# How a nanobody meets a tRNA-intron lyase

The starting design is a nanobody that sits across a helix, nearby loops and strands of the tRNA-intron lyase from Hepatospora eriocheir. All structures and binding outcomes here are computed, not measured.

Target sequence: MIDKQNSLKLVKDWIKSNNLYYTDGIKYGMDLLLYLDDPDKVHSTYGLIIYNEQITYEYLIALQRVCASCKKVLLIVKVGENEELEFLSVKRFNNL

Starting nanobody: QVQLVESGGGLVQAGGSLRLSCAASGNISRILNMGWYRQTPGSQRELVATIAMRYDGTAGNTNYVDSVKGRFTISGDNAKNTVYLQMSSLKPEDTAVYYCNLLSEDEEDGPLYQYWGQGTQVTVSS

Predicted structure:
Amino acid sequence: MIDKQNSLKLVKDWIKSNNLYYTDGIKYGMDLLLYLDDPDKVHSTYGLIIYNEQITYEYLIALQRVCASCKKVLLIVKVGENEELEFLSVKRFNNL
Amino acid sequence: QVQLVESGGGLVQAGGSLRLSCAASGNISRILNMGWYRQTPGSQRELVATIAMRYDGTAGNTNYVDSVKGRFTISGDNAKNTVYLQMSSLKPEDTAVYYCNLLSEDEEDGPLYQYWGQGTQVTVSS
Repeated sequence: MIDKQNSLKLVKDWIKSNNLYYTDGIKYGMDLLLYLDDPDKVHSTYGLIIYNEQITYEYLIALQRVCASCKKVLLIVKVGENEELEFLSVKRFNNL
Repeated sequence: QVQLVESGGGLVQAGGSLRLSCAASGNISRILNMGWYRQTPGSQRELVATIAMRYDGTAGNTNYVDSVKGRFTISGDNAKNTVYLQMSSLKPEDTAVYYCNLLSEDEEDGPLYQYWGQGTQVTVSS
């Protein structure tokens, strides 16, 4: 199991490699907020949460409602043992 | 349903230049980023250069691995969904298979997707 801090580093590095931006998401109950352009110029597009086995579907639905109220999309990131990233919506998570 | 086709690879002597091209085709909702990664046998793919694909006419931000800064230049043509890598002052260490990468938003619910090309071989002889 990759710990939360290593997972967060991998996700942040991936964001930078793709010329995207992030800020801390703690005020929204998220790990990160993801921006498609400079945060000084635009609002975030995604609320991002790193998957762990303690997260329930009901919790994700609640976060999805928070994201929707702020015109954001909830993005779930699974970090595999090989450090590969899988990006999921709540719909895809529930269908797994 | 998205296809990436790389071209421009080949054999070149150290100090030489090559220009790689990658064209994206298919039903693509929104391209966020395109770029190039490279891989040698037995290693993971590593970032070479990426460029944000901008729709407002402004230049997209770029990202380069330190070992290619000043030698490689990435550029994009958003109208053609195409990215280019101009490689100059090539070194034997640049020998690798170069893969095109595309990041898009492709679903109504907003997941991010990455697409990869088939790769093109670049060989730099001393």

Numbering is sequential along each chain, not by an antibody scheme. Two of the binder's three variable loops, CDR1 and CDR2, meet the end of the target helix: Asn33 hydrogen-bonds to target Asn18 and Asn19, and Thr50 to target Asn19 and the Ser17 backbone. Binder Arg54 forms a salt bridge with target Asp37. In CDR3, Leu103 and Gln114 rest against target Trp14, while Glu105 and Leu112 reach target Tyr46.

## The target helix

Q: What do Asn33His in CDR1 and Thr50Asn in CDR2 do together?

A: Predicted affinity falls sharply. The original residues share a hydrogen-bond network with target Ser17, Asn18 and Asn19. Their replacements are still polar but may not match its geometry. The variant cannot be placed reliably, so its contacts are unknown.

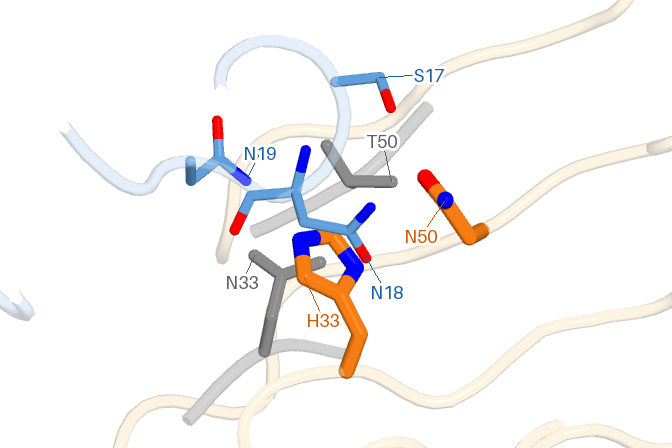
Asn33His and Thr50Asn by target Ser17, Asn18 and Asn19, with old side chains gray, new ones orange and target residues blue. Here and below, any dashes link polar atoms that lie close in one sampled model; only those that persist from model to model count as bonds in the text.

Q: How do Tyr113Trp and Gln114Leu fare in CDR3?

A: The variant underperforms badly in silico. Binder Tyr113 only grazes target Arg92, while Gln114 lies against target Trp14. The edits add bulk and remove a polar amide, but without a dependable pose neither can be singled out.

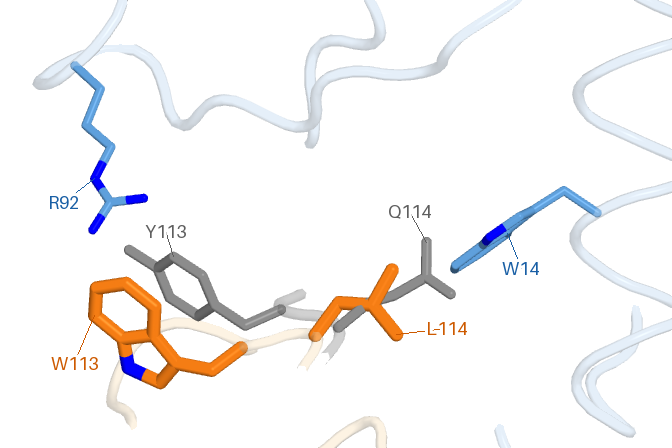
Gln114Leu and Tyr113Trp, laid onto the earlier pose, near target Trp14 and Arg92.

Q: What about Asn33Tyr with Gly110Tyr in CDR3?

A: This is expected to be a much weaker binder, and its placement is uncertain. Binder Gly110 has no consistent contact to lose. Tyrosine at 33 may be too large to keep the bonds to target Asn18 and Asn19.

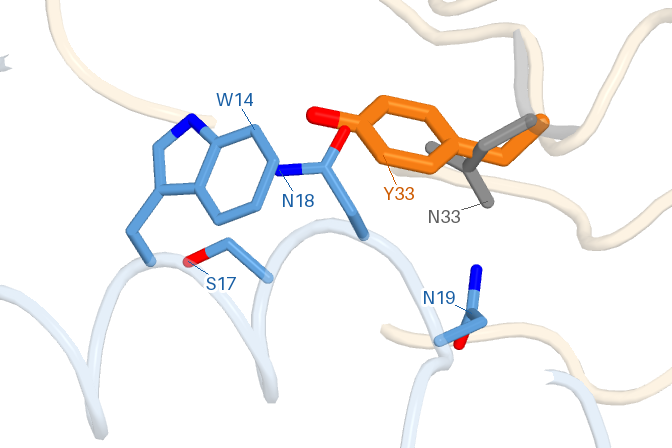
Asn33Tyr, laid onto the earlier pose, near target Asn18 and Asn19.

Q: What follows from Leu103Gly and Tyr113Asp?

A: The calculation strongly disfavors them and finds no trustworthy pose. Glycine removes the side chain covering target Trp14 and Asn18, a plausible cost, though the new charge near target Arg92 could also matter. The starting design remains the best so far.

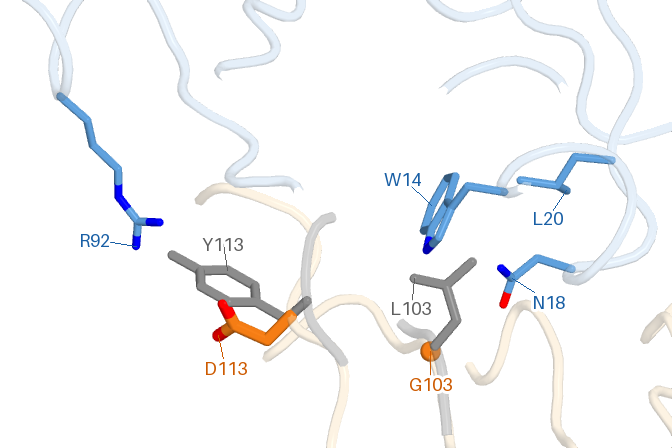
Leu103Gly and Tyr113Asp, laid onto the earlier pose, near target Trp14, Asn18 and Arg92.

## CDR2 and CDR3

Q: What happens with Asp56Gly in CDR2 and Pro111Gly in CDR3?

A: Predicted affinity rises, and both edits carry forward. Binder position 56 has no lasting contact either way, and 111 shifts from brushing target Leu75 and Ser89 to brushing Tyr46.

Elsewhere, binder Arg54 trades its salt bridge for a hydrogen bond to the target Leu36 backbone, Tyr55 bonds to target Asp37, and Asp109 meets target Lys91. Binder Leu32 and Gln114 lose their packing. Glycine's flexibility may let the loops resettle.

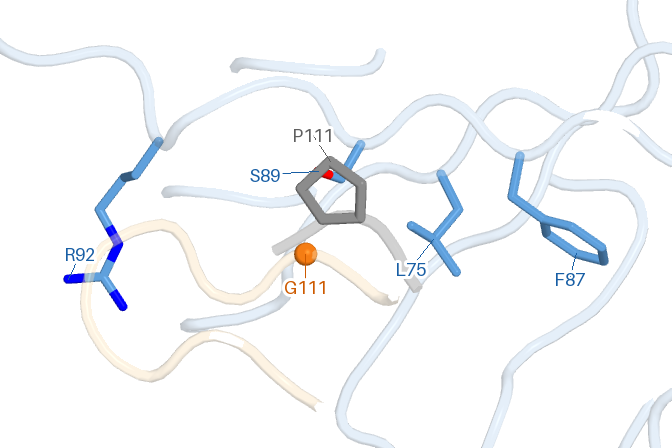
Pro111Gly near target Leu75, Phe87, Ser89 and Arg92.

Q: Does removing a charge with Glu105Gln matter?

A: The modelled interaction gets stronger, making this the best design so far. Both side chains hydrogen-bond to target Tyr46, so that bond apparently needs no charge. Binder Thr58 settles against target Tyr21 and Asp37, while binder Tyr55, Asn61 and Asp109 lose contacts. This exchange does not clearly explain the gain.

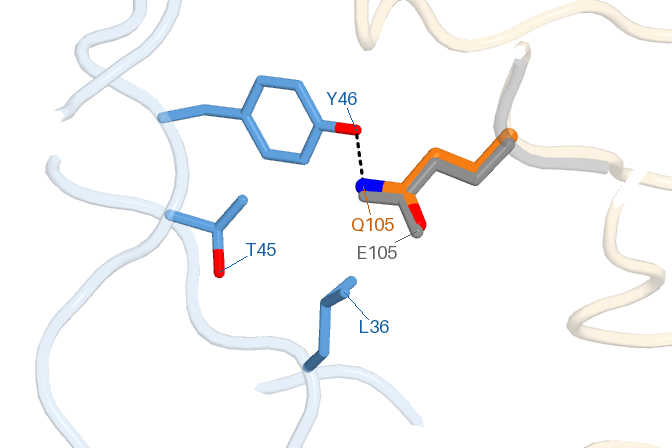
Glu105Gln near target Leu36, Thr45 and Tyr46.

Q: How do Leu32Gly in CDR1, Arg54Tyr in CDR2 and Asn101Tyr in CDR3 combine?

A: They underperform in silico and are dropped. Binder Tyr101 gains hydrogen bonds to target Trp14 and Asn18, and other contacts appear elsewhere, but positions 32 and 54 lose their light touch on target Leu36. Added contacts alone do not ensure a better prediction.

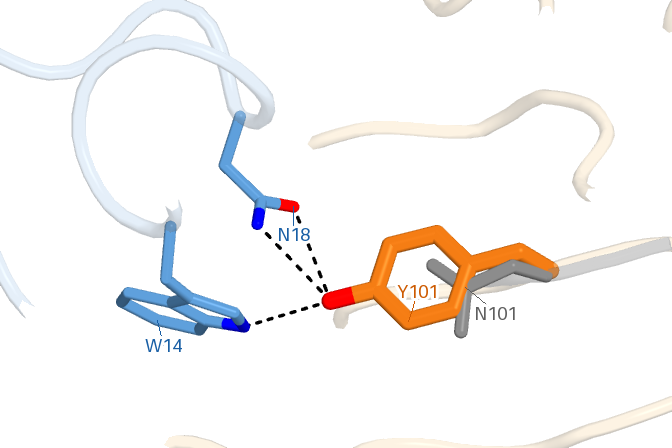
Asn101Tyr beside target Trp14 and Asn18.

Q: What about Arg54Phe with Leu103Ile?

A: Predicted affinity falls. Phenylalanine skims target Leu36 as arginine does, and isoleucine keeps leucine's packing against target Trp14 and Asn18. Lost charge or different branching may matter, but the contacts offer no explanation.

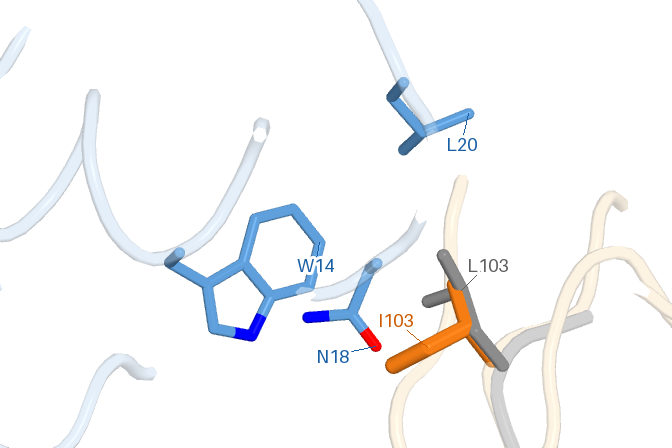
Leu103Ile near target Trp14, Asn18 and Leu20.

## CDR3 along the target strands

Q: What comes of Leu103Ser, Gly111Asp and Gln114Met?

A: The modelled interaction gets much weaker. Binder Asp111 gains a hydrogen bond to target Ser89 and a salt bridge with target Arg92. However, Met114 lies against target Trp14 and Phe87 without the hydrogen bond that Gln114 now makes to Trp14, and small, polar Ser103 hardly reaches the helix. Losses around target Trp14 may outweigh the gains.

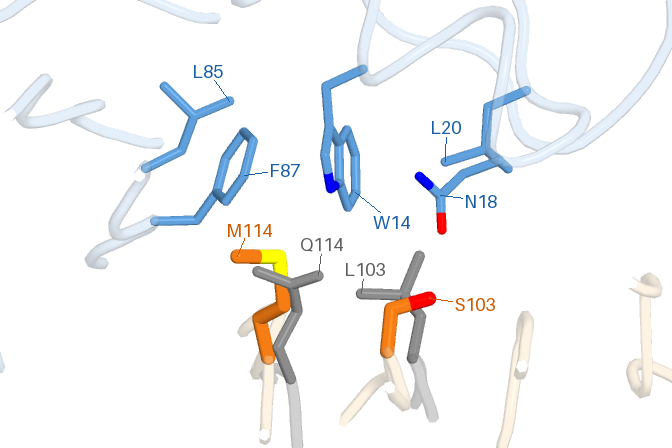
Gln114Met and Leu103Ser near target Trp14, Asn18 and Phe87.

Q: What does Gly110Tyr do alone?

A: Predicted affinity is about unchanged, and the variant is set aside. Binder position 110 keeps its backbone hydrogen bond to target Tyr46, and the ring adds packing against target Val73 without evident benefit.

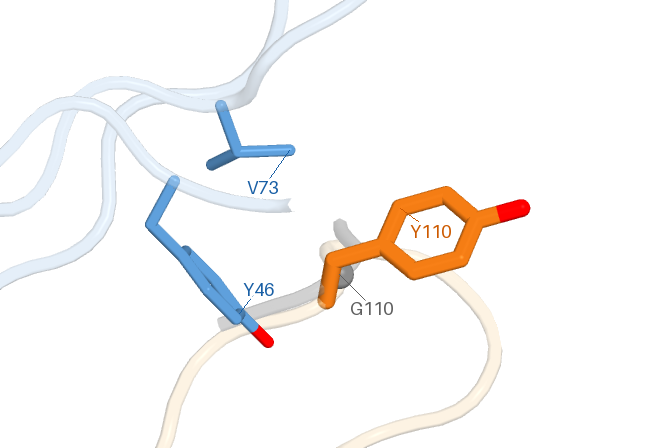
Gly110Tyr beside target Tyr46 and Val73.

Q: And Gly110Tyr together with Asp109Thr and Gln114Glu?

A: This variant outperforms the best design so far in silico, and all three edits are kept. Binder Tyr110 now lies against target Thr45, Tyr46, Val73 and Lys91. Where Asp109 only brushes target Val73, Thr109 hydrogen-bonds through its backbone to target Ser89. The backbones of binder Gly111 and Glu108 bond to target Ser89 and Lys91, respectively.

Binder Glu114 keeps the hydrogen bond to target Trp14 but not the packing. The loop seems to fit the strands more closely, though no single edit can take the credit.

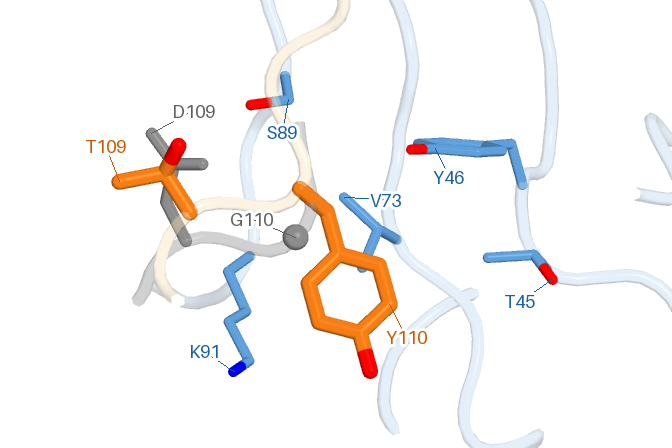
Gly110Tyr and Asp109Thr near target Thr45, Tyr46, Val73, Ser89 and Lys91.

## Around target Asn19 and Leu36

Q: Does adding a hydroxyl with Ala52Ser in CDR2 change anything?

A: The calculation has no real preference, so alanine stays. Both side chains merely graze target Asn19, and the hydroxyl finds no hydrogen bond to the target.

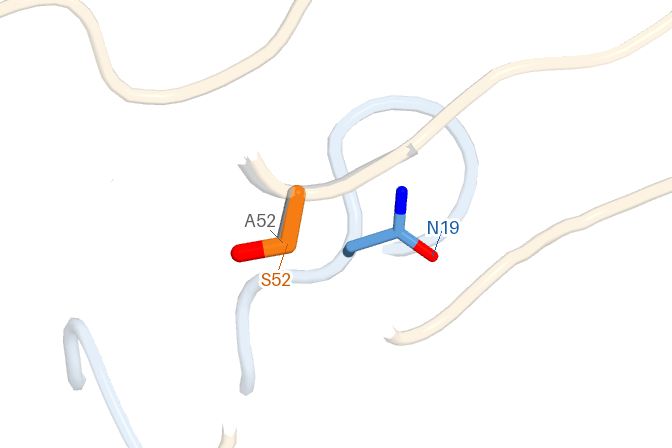
Ala52Ser beside target Asn19.

Q: What about the longer side chain of Ala52Asn?

A: Predicted affinity holds about level, and alanine again stays. Asparagine reaches far enough to rest against target Asn19. At target Asp37, binder Tyr55 gains a hydrogen bond while Thr58 loses its packing.

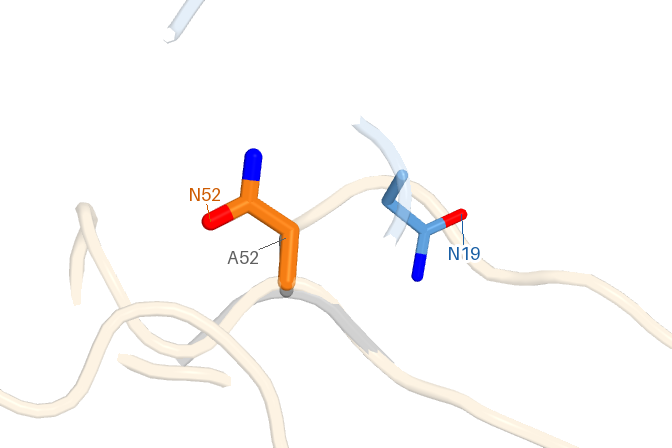
Ala52Asn beside target Asn19.

Q: How does Asn33Arg fare?

A: It is expected to be a far weaker binder. Arginine still hydrogen-bonds to target Asn18 but only leans on Asn19, and binder Thr58 and Leu112 lose contacts farther away. This single edit suggests that a compact amide bridging both target asparagines matters, consistent with the histidine and tyrosine variants.

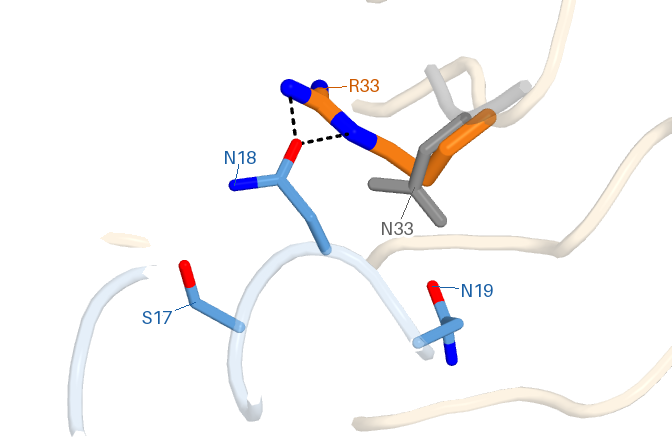
Asn33Arg near target Ser17, Asn18 and Asn19.

Q: What do the larger hydrophobic side chains of Leu32Phe and Ala52Val do?

A: Predicted affinity drops steeply. Both turn glancing contacts into packing, Phe32 against target Leu20 and Leu36, and Val52 against target Asn19. Yet binder Asn33 loses its hydrogen bond to target Asn18, and Arg54 its bond to the target Leu36 backbone. The bulk may displace these neighbors.

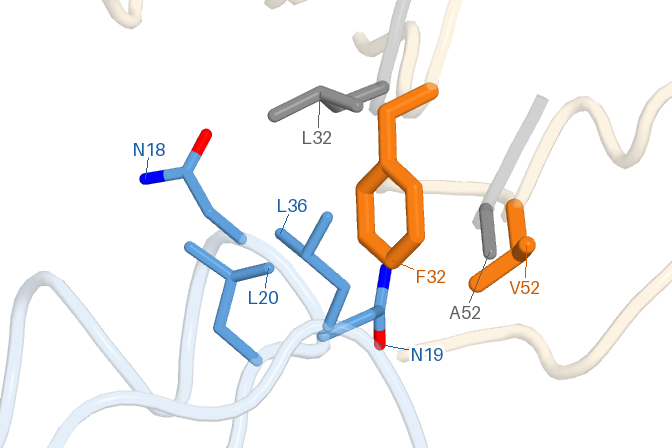
Leu32Phe and Ala52Val near target Asn18, Asn19, Leu20 and Leu36.

Q: What is the effect of Arg54His?

A: The modelled interaction stays about as strong, and arginine is retained. Histidine gives up packing against target Leu36 but keeps the hydrogen bond to its backbone, so a donor may matter more here than a long, charged side chain.

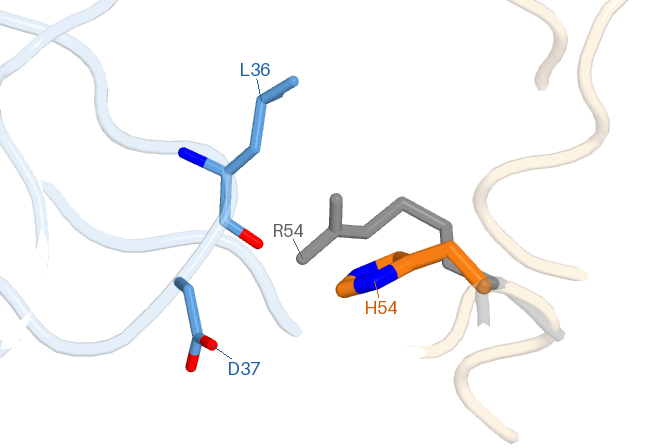
Arg54His beside target Leu36 and Asp37.

## The whole interface

The best design overall carries Asp56Gly, Glu105Gln, Asp109Thr, Gly110Tyr, Pro111Gly and Gln114Glu. It is expected to be a much stronger binder than the start, and its interface is modelled with confidence.

Final nanobody: QVQLVESGGGLVQAGGSLRLSCAASGNISRILNMGWYRQTPGSQRELVATIAMRYGGTAGNTNYVDSVKGRFTISGDNAKNTVYLQMSSLKPEDTAVYYCNLLSQDEETYGLYEYWGQGTQVTVSS

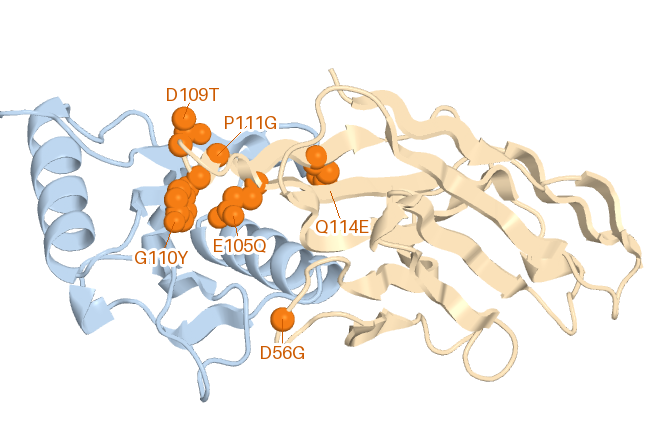
The final complex, with the target pale blue, the binder pale orange and side chains that differ from the start as orange spheres.

At the target's Ser17 to Asn19 stretch, the predictions favor compact polar partners, binder Asn33 and Thr50. Beside target Trp14, they favor leucine at 103 and a hydrogen-bonding glutamine or glutamate at 114, although these positions change only alongside others.

Along the strands, they favor neutral binder Gln105 at target Tyr46, and a CDR3 backbone that bonds to target Ser89 and Lys91, as in the combination of Thr109, Tyr110 and Gly111. Binder position 54 accepts arginine or histidine, and 52 accepts alanine, serine or asparagine.

The predictions disfavor larger side chains at binder position 33. With less certainty, because the edits come in groups, they also disfavor replacing Leu103, making 114 hydrophobic, putting phenylalanine or tyrosine at 54, and enlarging 32 and 52 together.